Designing a minibinder against a Streptomyces LAGLIDADG protein

A tryptophan on a loop near the target's C-terminus was the most distinctive residue of this site, offering a broad aromatic face in a stretch rich in arginine. The target was a homing endonuclease LAGLIDADG domain-containing protein from Streptomyces, and the binder was a three-helix minibinder of 65 residues.

Target sequence: MYPHYELPSERVIAYTAAMIDGEGSICIQGSHYQVNITQGVVNDGEDLCRWFAEVWGFGYVGCHQGARKNMHWRWAVAQTHQLDHLLTACLPDMRVKKQKAIDALEWIHGRIAEGRRCHWMRRGPVVARPLGSA

Starting binder sequence: PDLFQMFFDMNFQGPTLQELQAFGDYVMSEYDAFKAGRPSDLTEKQFEDLLMLIEEFVEDAEAAQ

Predicted structure:
Amino acid sequence: MYPHYELPSERVIAYTAAMIDGEGSICIQGSHYQVNITQGVVNDGEDLCRWFAEVWGFGYVGCHQGARKNMHWRWAVAQTHQLDHLLTACLPDMRVKKQKAIDALEWIHGRIAEGRRCHWMRRGPVVARPLGSA
Amino acid sequence: PDLFQMFFDMNFQGPTLQELQAFGDYVMSEYDAFKAGRPSDLTEKQFEDLLMLIEEFVEDAEAAQ
């Protein structure tokens, strides 16, 4: 059973939707959708990206050097159920990337309906215990 | 090591199914060590999130064969 995610406040949802529209991306990497919000180091991007991870309760935060040696912080969401939660909540307030979000959600809902499983989470560690160990 | 960054770097290169599975097994062994008391920069939730993410890519690689 996948985790249940709680919604942040309506104010946070509206802010996130605006940030995805303006500073973010809904992109395809390989066969997967990914949502990113990026901000330059000179614009306090670390505080912003860590705030996103805190208020939503998920997402990867990292600092990366771009192709032109500019450093930027990124909040990235790629796991299917996290994407569903994020985009479903933000969709009513999105404008610029609304169609991209609709397209992503159609793909996401198809994946969820297939009933994906994580075999590493169902397979516990195998620990060899030799008899007679002191 | 930053296991998320390692995953994103590997995934950018276009990994094989075997490489994805090997990385998932590696992350699982790191998670087992963490549960046994070894310090890590990741929380338990972050280990679980990463394993779930890797599984999604494994499933896509299997489907593409």

All structures here, and all gains, losses and ties in binding, were computational estimates rather than measurements.

In the starting model, binder helix 1 lay against target Y60, while M28 of helix 2 and L51, I54 and V58 of helix 3 gathered around target W120. Helix 3 also carried acidic residues toward target H32, R111 and R116. Each variant was made from the best design so far, called the template, and compared with it. Residues belong to the binder unless marked as the target's.

1. After L53→S/E56→Y/D60→N, the binder showed a predicted loss in affinity relative to the template. In helix 3, L53 had rested on target A78, E56 had hydrogen-bonded to target H32, Q79 and T80, and D60 had formed a salt bridge with target R111. The variant could not be placed reliably on the target. Removing two acids and a hydrophobic contact plausibly loosened the helix, though no single swap could be blamed.

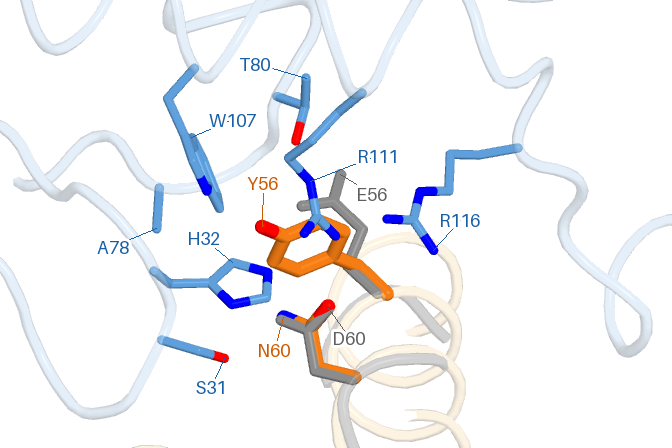
E56→Y and D60→N laid onto the template's pose, with old side chains in gray, new ones in orange, and target residues including H32, T80 and R111 in blue. These views use one predicted model apiece and draw its polar contacts as dashes; the text goes by what most predictions agree on, which may be fewer bonds.

2. The N11→S/G24→S/L53→F variant was predicted to lose affinity for the target. N11 in helix 1 had only grazed target Q29, and G24 in helix 2 had only grazed target W120, so L53 on target A78 was the firmest contact affected. A phenyl ring may have been too bulky there, but no dependable model of the complex was available to check this.

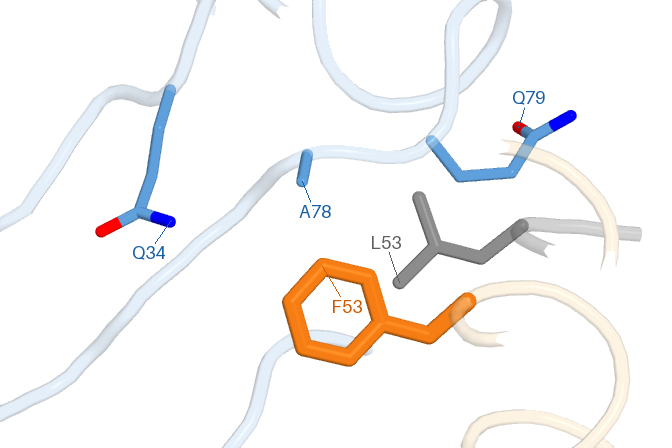
L53→F with target Q34, A78 and Q79.

3. The call for E55→I/F57→M/V58→S was that predicted binding stayed about flat, and the template was kept. In helix 3, I55 still touched target C118 but gave up the glutamate's contacts with target H119 and W120. M57 lay against target H32 as the phenylalanine had, while S58 lost the valine's contact with target W120. The binder shifted, breaking the hydrogen bond from Q5 to target Y60 and bringing F8, L53 and D60 against target R74, Y60 and S31, respectively. These gains may have offset the losses.

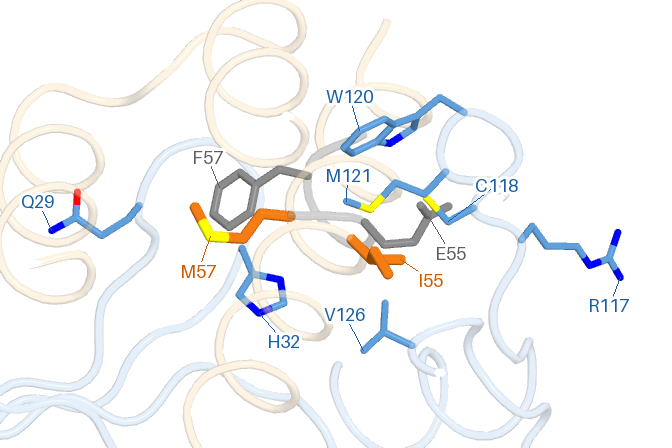
E55→I and F57→M with target residues including H32, C118 and W120.

4. Placed in the template, L51→M/L53→F seemed unfavorable to predicted binding. L51 had nestled against target W120 and M121, and L53 against target A78. No trustworthy pose emerged for the variant. Both swaps kept helix 3 hydrophobic, which suggested that side-chain shape mattered as well. Phenylalanine at 53 had now appeared in two losing variants, though never alone.

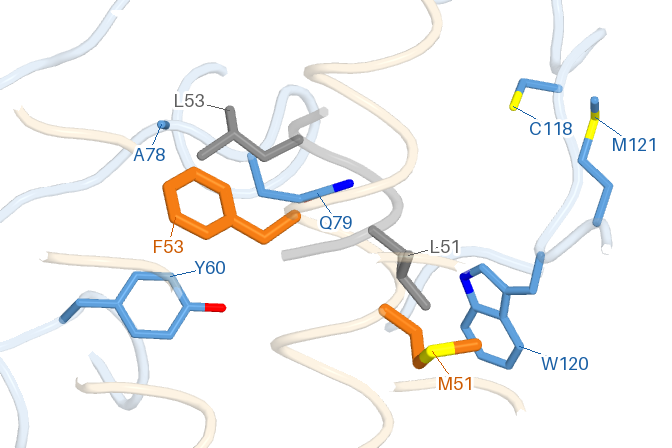
L51→M and L53→F with target residues including A78, W120 and M121.

5. After V27→A/D32→E/K45→R, computed affinity was roughly level with the template, and the swaps were not carried forward. Positions 27 and 32 in helix 2 had no lasting contact with the target before or after. K45 in helix 3 had hydrogen-bonded to the backbone of target G57, which R45 merely brushed. That bond therefore appeared to contribute little, as is common for a long, flexible side chain competing with water.

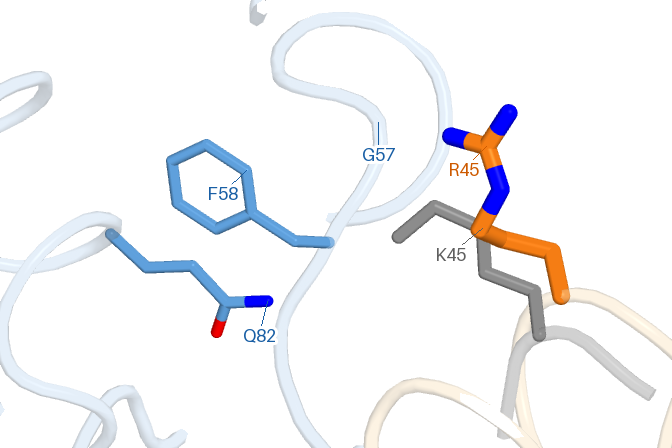
K45→R with target G57, F58 and Q82.

6. The G24→A/F57→Y variant gained predicted affinity and became the template. Y57 kept an aromatic ring against target H32 and added a hydrogen bond to the backbone of target Q29, something a phenylalanine side chain cannot offer. A24 made no steady contact, although alanine generally stabilizes a helix better than glycine. As the binder shifted, D2 settled on target Y60, Q5 bonded to target R74 and F8 reached target A76. Meanwhile D25 and I54 lost contacts with target W120, and E55 left target C118. The new hydroxyl was a plausible source of the gain, but the two swaps were not separated.

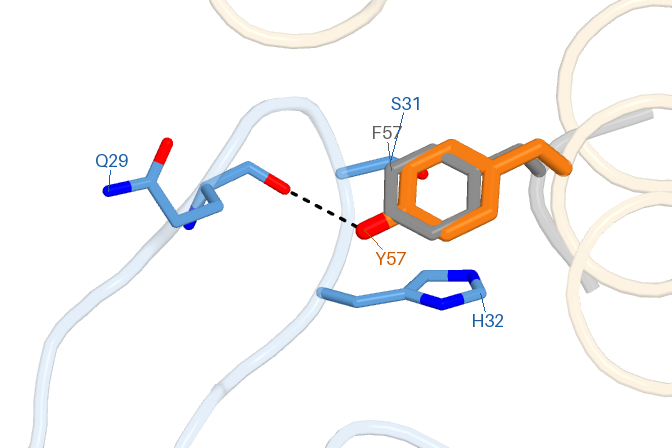
F57→Y with target Q29, S31 and H32.

7. For E55→R/Y57→D, the prediction was that binding went sharply down. E55 had only skimmed target W120 in this template, whereas Y57 had engaged both target H32 and the backbone of target Q29. The variant had no reliable pose. Aspartate was probably too short to replace the ring, and arginine at 55 would have brought positive charge toward an already arginine-rich target loop.

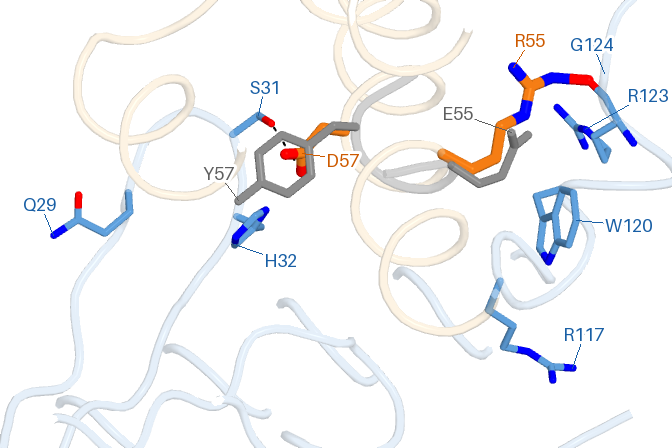
E55→R and Y57→D with target residues including Q29, H32, R117 and W120.

8. In the template, E55→Y/E56→K appeared strongly unfavorable to modelled binding. E55 had made only a glancing contact, but E56 had hydrogen-bonded to target Q79 and T80, including the latter's backbone, and paired with target R111. A lysine side chain cannot accept hydrogen bonds and would repel the arginine. Charge reversal at 56 was thus the likelier cause, although the complex could not be modelled with confidence and the tyrosine may have contributed.

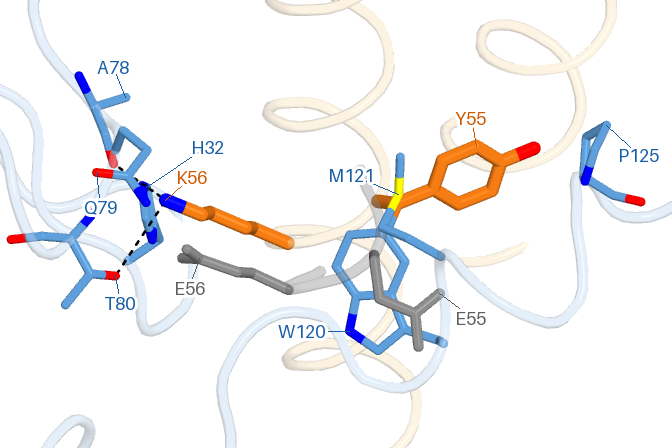
E55→Y and E56→K with target residues including H32, Q79, T80 and W120.

9. After Y31→W/V58→D, the binder showed a large predicted loss in affinity. Neither Y31 in helix 2 nor V58 in helix 3 had touched the target steadily in this template, and the variant's placement was uncertain, so contacts did not explain the result. A larger ring, or a charge at a hydrophobic position, may have disturbed the binder's own fold.

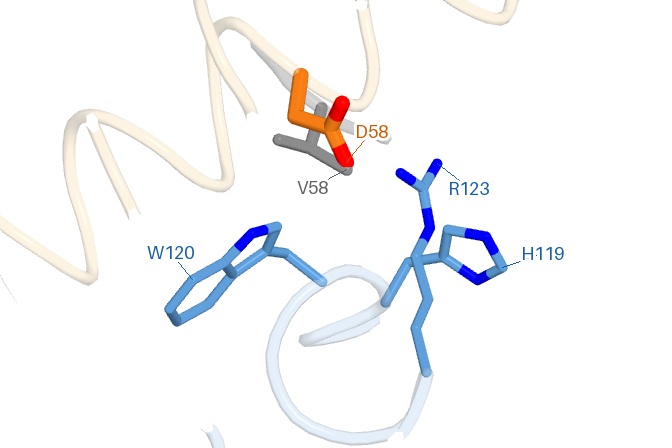
V58→D with target H119, W120 and R123.

10. The L51→R/E59→K variant was computed to lose affinity. L51 had no persistent target contact in this template, and E59 had only brushed target R116 and R117. No convincing pose was found. Both swaps made helix 3 more positive, so repulsion from the target's basic loop was a reasonable inference, since charges can act without close contact.

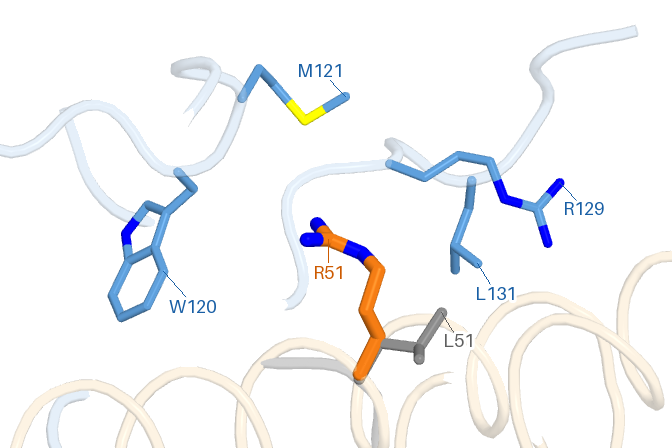
L51→R with target W120, M121, R129 and L131.

11. The call for D2→N/D60→F was a steep drop in predicted binding. D2, in the N-terminal loop, had hydrogen-bonded to target Y60, which asparagine could in principle also do. D60 had hydrogen-bonded to target S31 and H32 and formed salt bridges with target R111 and R116. A phenyl ring could supply none of those bonds, making position 60 the stronger suspect, though there was no reliable structure to confirm it.

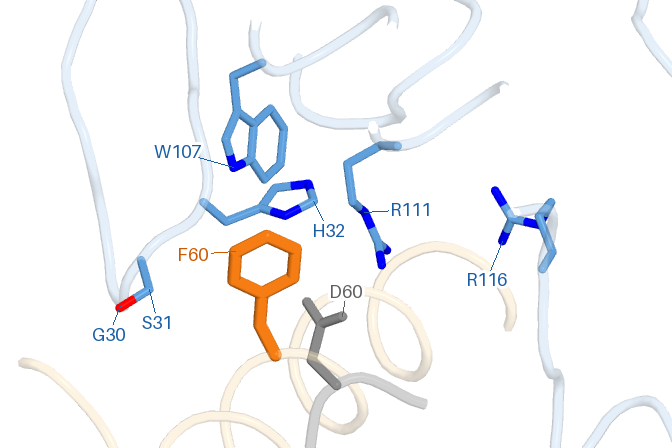
D60→F with target residues including S31, H32, R111 and R116.

12. Introduced into the template, F8→Y/E48→L/D60→G seemed to weaken predicted binding. F8 in helix 1 had lain against target Y60 and A76, while E48 in helix 3 had no steady partner. The variant's pose was unresolved. Glycine at 60 removed the carboxylate that had paired with target R111 and R116, a likely cost, but the effects of the other two swaps could not be separated from it.

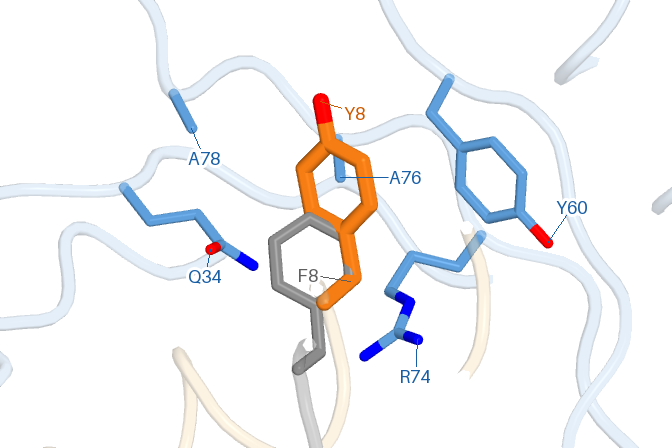
F8→Y with target residues including Y60, R74 and A76.

13. After N11→L/Y57→F, computed affinity fell far below that of the template. N11 had only grazed target G30. Returning to phenylalanine at 57 removed the hydroxyl available to the backbone of target Q29, and the variant could not be positioned with confidence. Yet the starting design had held a pose with F57, so the missing bond seemed an incomplete explanation. Leucine at 11 may have shared the blame.

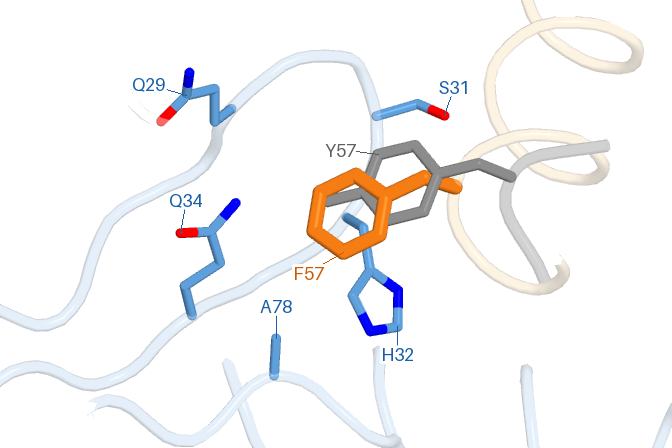
Y57→F with target residues including Q29, S31 and H32.

14. The N11→A/A24→G/E59→G variant gained greatly in predicted affinity and became the template. The local changes were modest: A11 lost a faint contact with target G30, the restored G24 skimmed target W120, and G59 brushed target R116 and P130 where the glutamate had brushed target R116 and R117. The binder also moved. D25 regained its hydrogen bond to target W120, M52 met target M121, F8 traded target A76 for A78, and E56 lost its salt bridge to target R111. Removing the side chain at 59 may have let the target's C-terminal loop settle closer to helix 3, but none of the three swaps was tested alone.

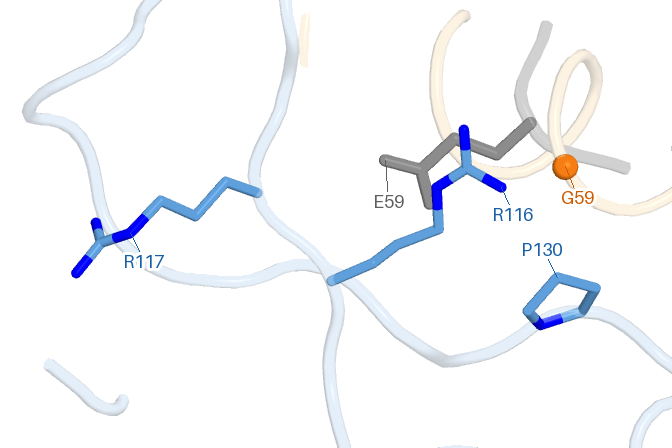
E59→G with target R116, R117 and P130.

15. For F4→G/D25→R, modelled binding was down by a wide margin. F4 in helix 1 had pressed against target Y60, which glycine scarcely reached, and R25 in helix 2 did not replace the aspartate's hydrogen bond to target W120. In the shifted pose, D2, Q5 and F8 lost contacts with target Y60, R74 and A78, respectively. The Q5 backbone bonded to target Y60, and M52 and L53 met target Q79, but these additions apparently could not make up for a weaker hold on both aromatic residues.

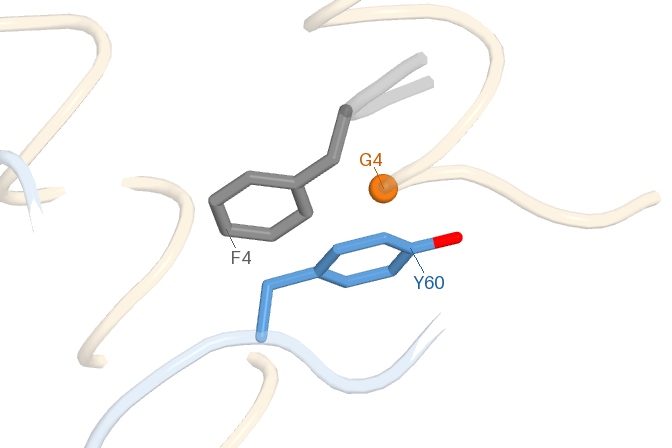
F4→G with target Y60.

16. Set into the template, Q21→L/L51→M appeared highly unfavorable to predicted binding. L21 in helix 2 made fuller contact with target W120 than the glutamine had, while M51 kept target W120 but lost target M121. E55 gained contacts with target W120, and E56 paired again with target R111. However, M52 came away from target P125 and V127, and Q5 lost its bond to target R74. Poorer hydrophobic fit along the target loop may have mattered, though this mixed picture did not readily explain so large a loss.

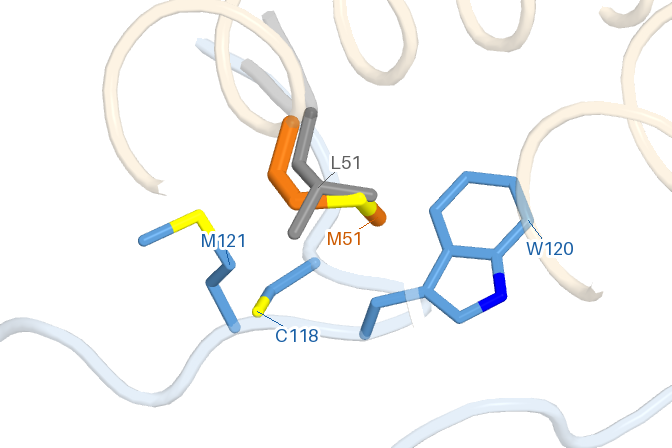
L51→M with target C118, W120 and M121.

17. After Q5→L/I54→V/G59→S, the binder was predicted to have lower affinity than the template. In helix 1, L5 exchanged the glutamine's hydrogen bond to target R74 for contact with target H64. V54 still rested on target W120, and S59 lay against target R116. L53 gained target Q79, but M52, E55 and E56 all lost target V127. That separation from the loop was a plausible cause, perhaps brought on by one of the helix 3 swaps.

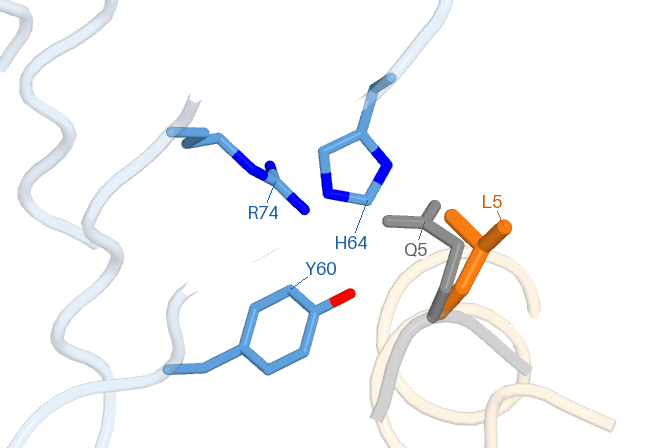
Q5→L with target Y60, H64 and R74.

18. The Q5→L/A11→N variant gained computed affinity and became the template. L5 gave up the hydrogen bond to target R74 and only lightly touched target Y60 and R74. The restored N11, like the alanine, had no steady target contact, and F8 lost target A78. These contacts did not account for the gain. The result did suggest that leucine at 5 was not by itself responsible for the loss in variant 17, and that alanine at 11 was dispensable.

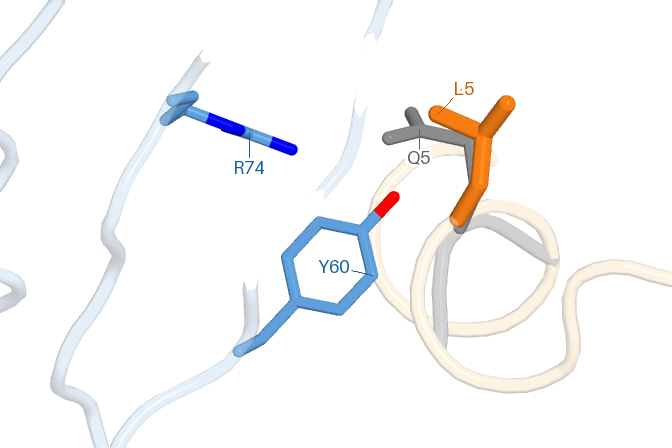
Q5→L with target Y60 and R74.

19. The call for M52→F/V58→E/A63→M was that predicted binding dropped heavily, and the template was kept. M52 had fitted among target M121, P125 and V127. Farther along helix 3, V58 had just reached target R116 and W120, and A63 had grazed target P130 and L131. No reliable pose was obtained. A rigid ring may have fitted the loop less well than flexible methionine, and an acid at 58 again accompanied a large loss, as in variant 9.

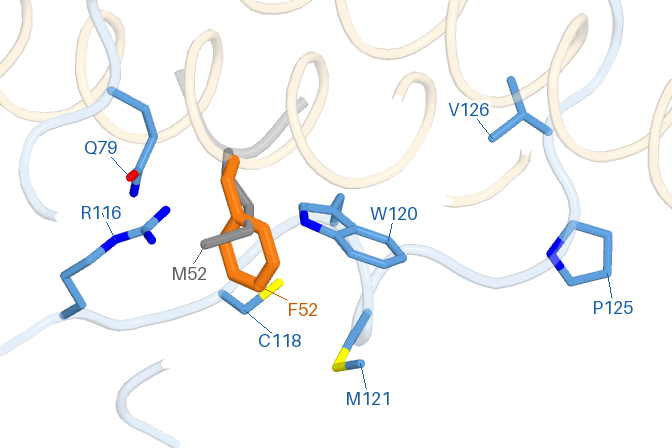
M52→F with target residues including W120, M121 and P125.

The best design overall was variant 18, predicted to bind far better than the starting binder. It differed from the start by Q5→L/F57→Y/E59→G, since positions 11 and 24 had returned to their original residues.

Final binder sequence: PDLFLMFFDMNFQGPTLQELQAFGDYVMSEYDAFKAGRPSDLTEKQFEDLLMLIEEYVGDAEAAQ

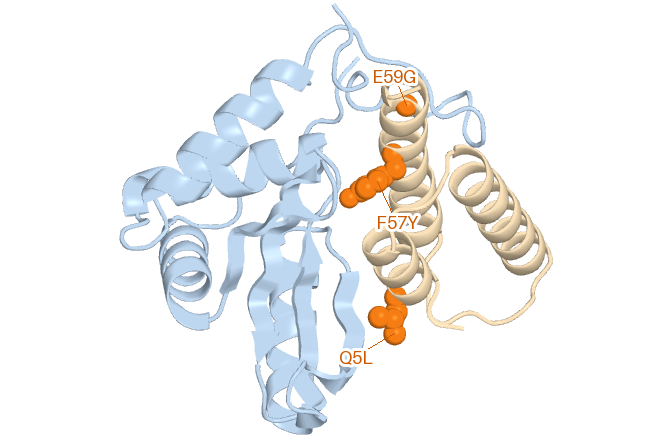
The whole final complex, with the target in pale blue, the binder in pale orange, and the changes Q5→L/F57→Y/E59→G as orange spheres.

Against this target, the predictions favored a closely fitted hydrophobic surface for the tryptophan loop. In the final model, M28, L51 and I54 surrounded target W120, D25 hydrogen-bonded to it, and M52 lay among target M121, P125 and V127. L53 covered target A78, while the rings of F4 and F8, together with D2, held target Y60. Leucine at 51 and 53 and methionine at 52 were the favored choices, as even variants with hydrophobic replacements there lost predicted affinity.

The predictions also favored acids on helix 3, especially at 56 and 60. E56 bonded to target Q79 and T80, and D60 to target R111 and the backbone of target L131, while E55 and E62 paired with target R116. Not every acid was needed: 55 accepted isoleucine in a neutral variant, and the best design had glycine at 59. Tyrosine was favored at 57, against target H32, although its bond to target Q29 was absent from the final model. Leucine at 5 was retained without a clear interface role.

The changes to avoid, on these predictions, were removing the acid at 56 or 60, putting positive charge at 25, 51, 55, 56 or 59, placing an acid at 57 or 58, and stripping the ring from position 4. Each was seen only alongside other swaps, so the preferences that recurred across variants, at 51, 53, 56, 58 and 60, had the best support.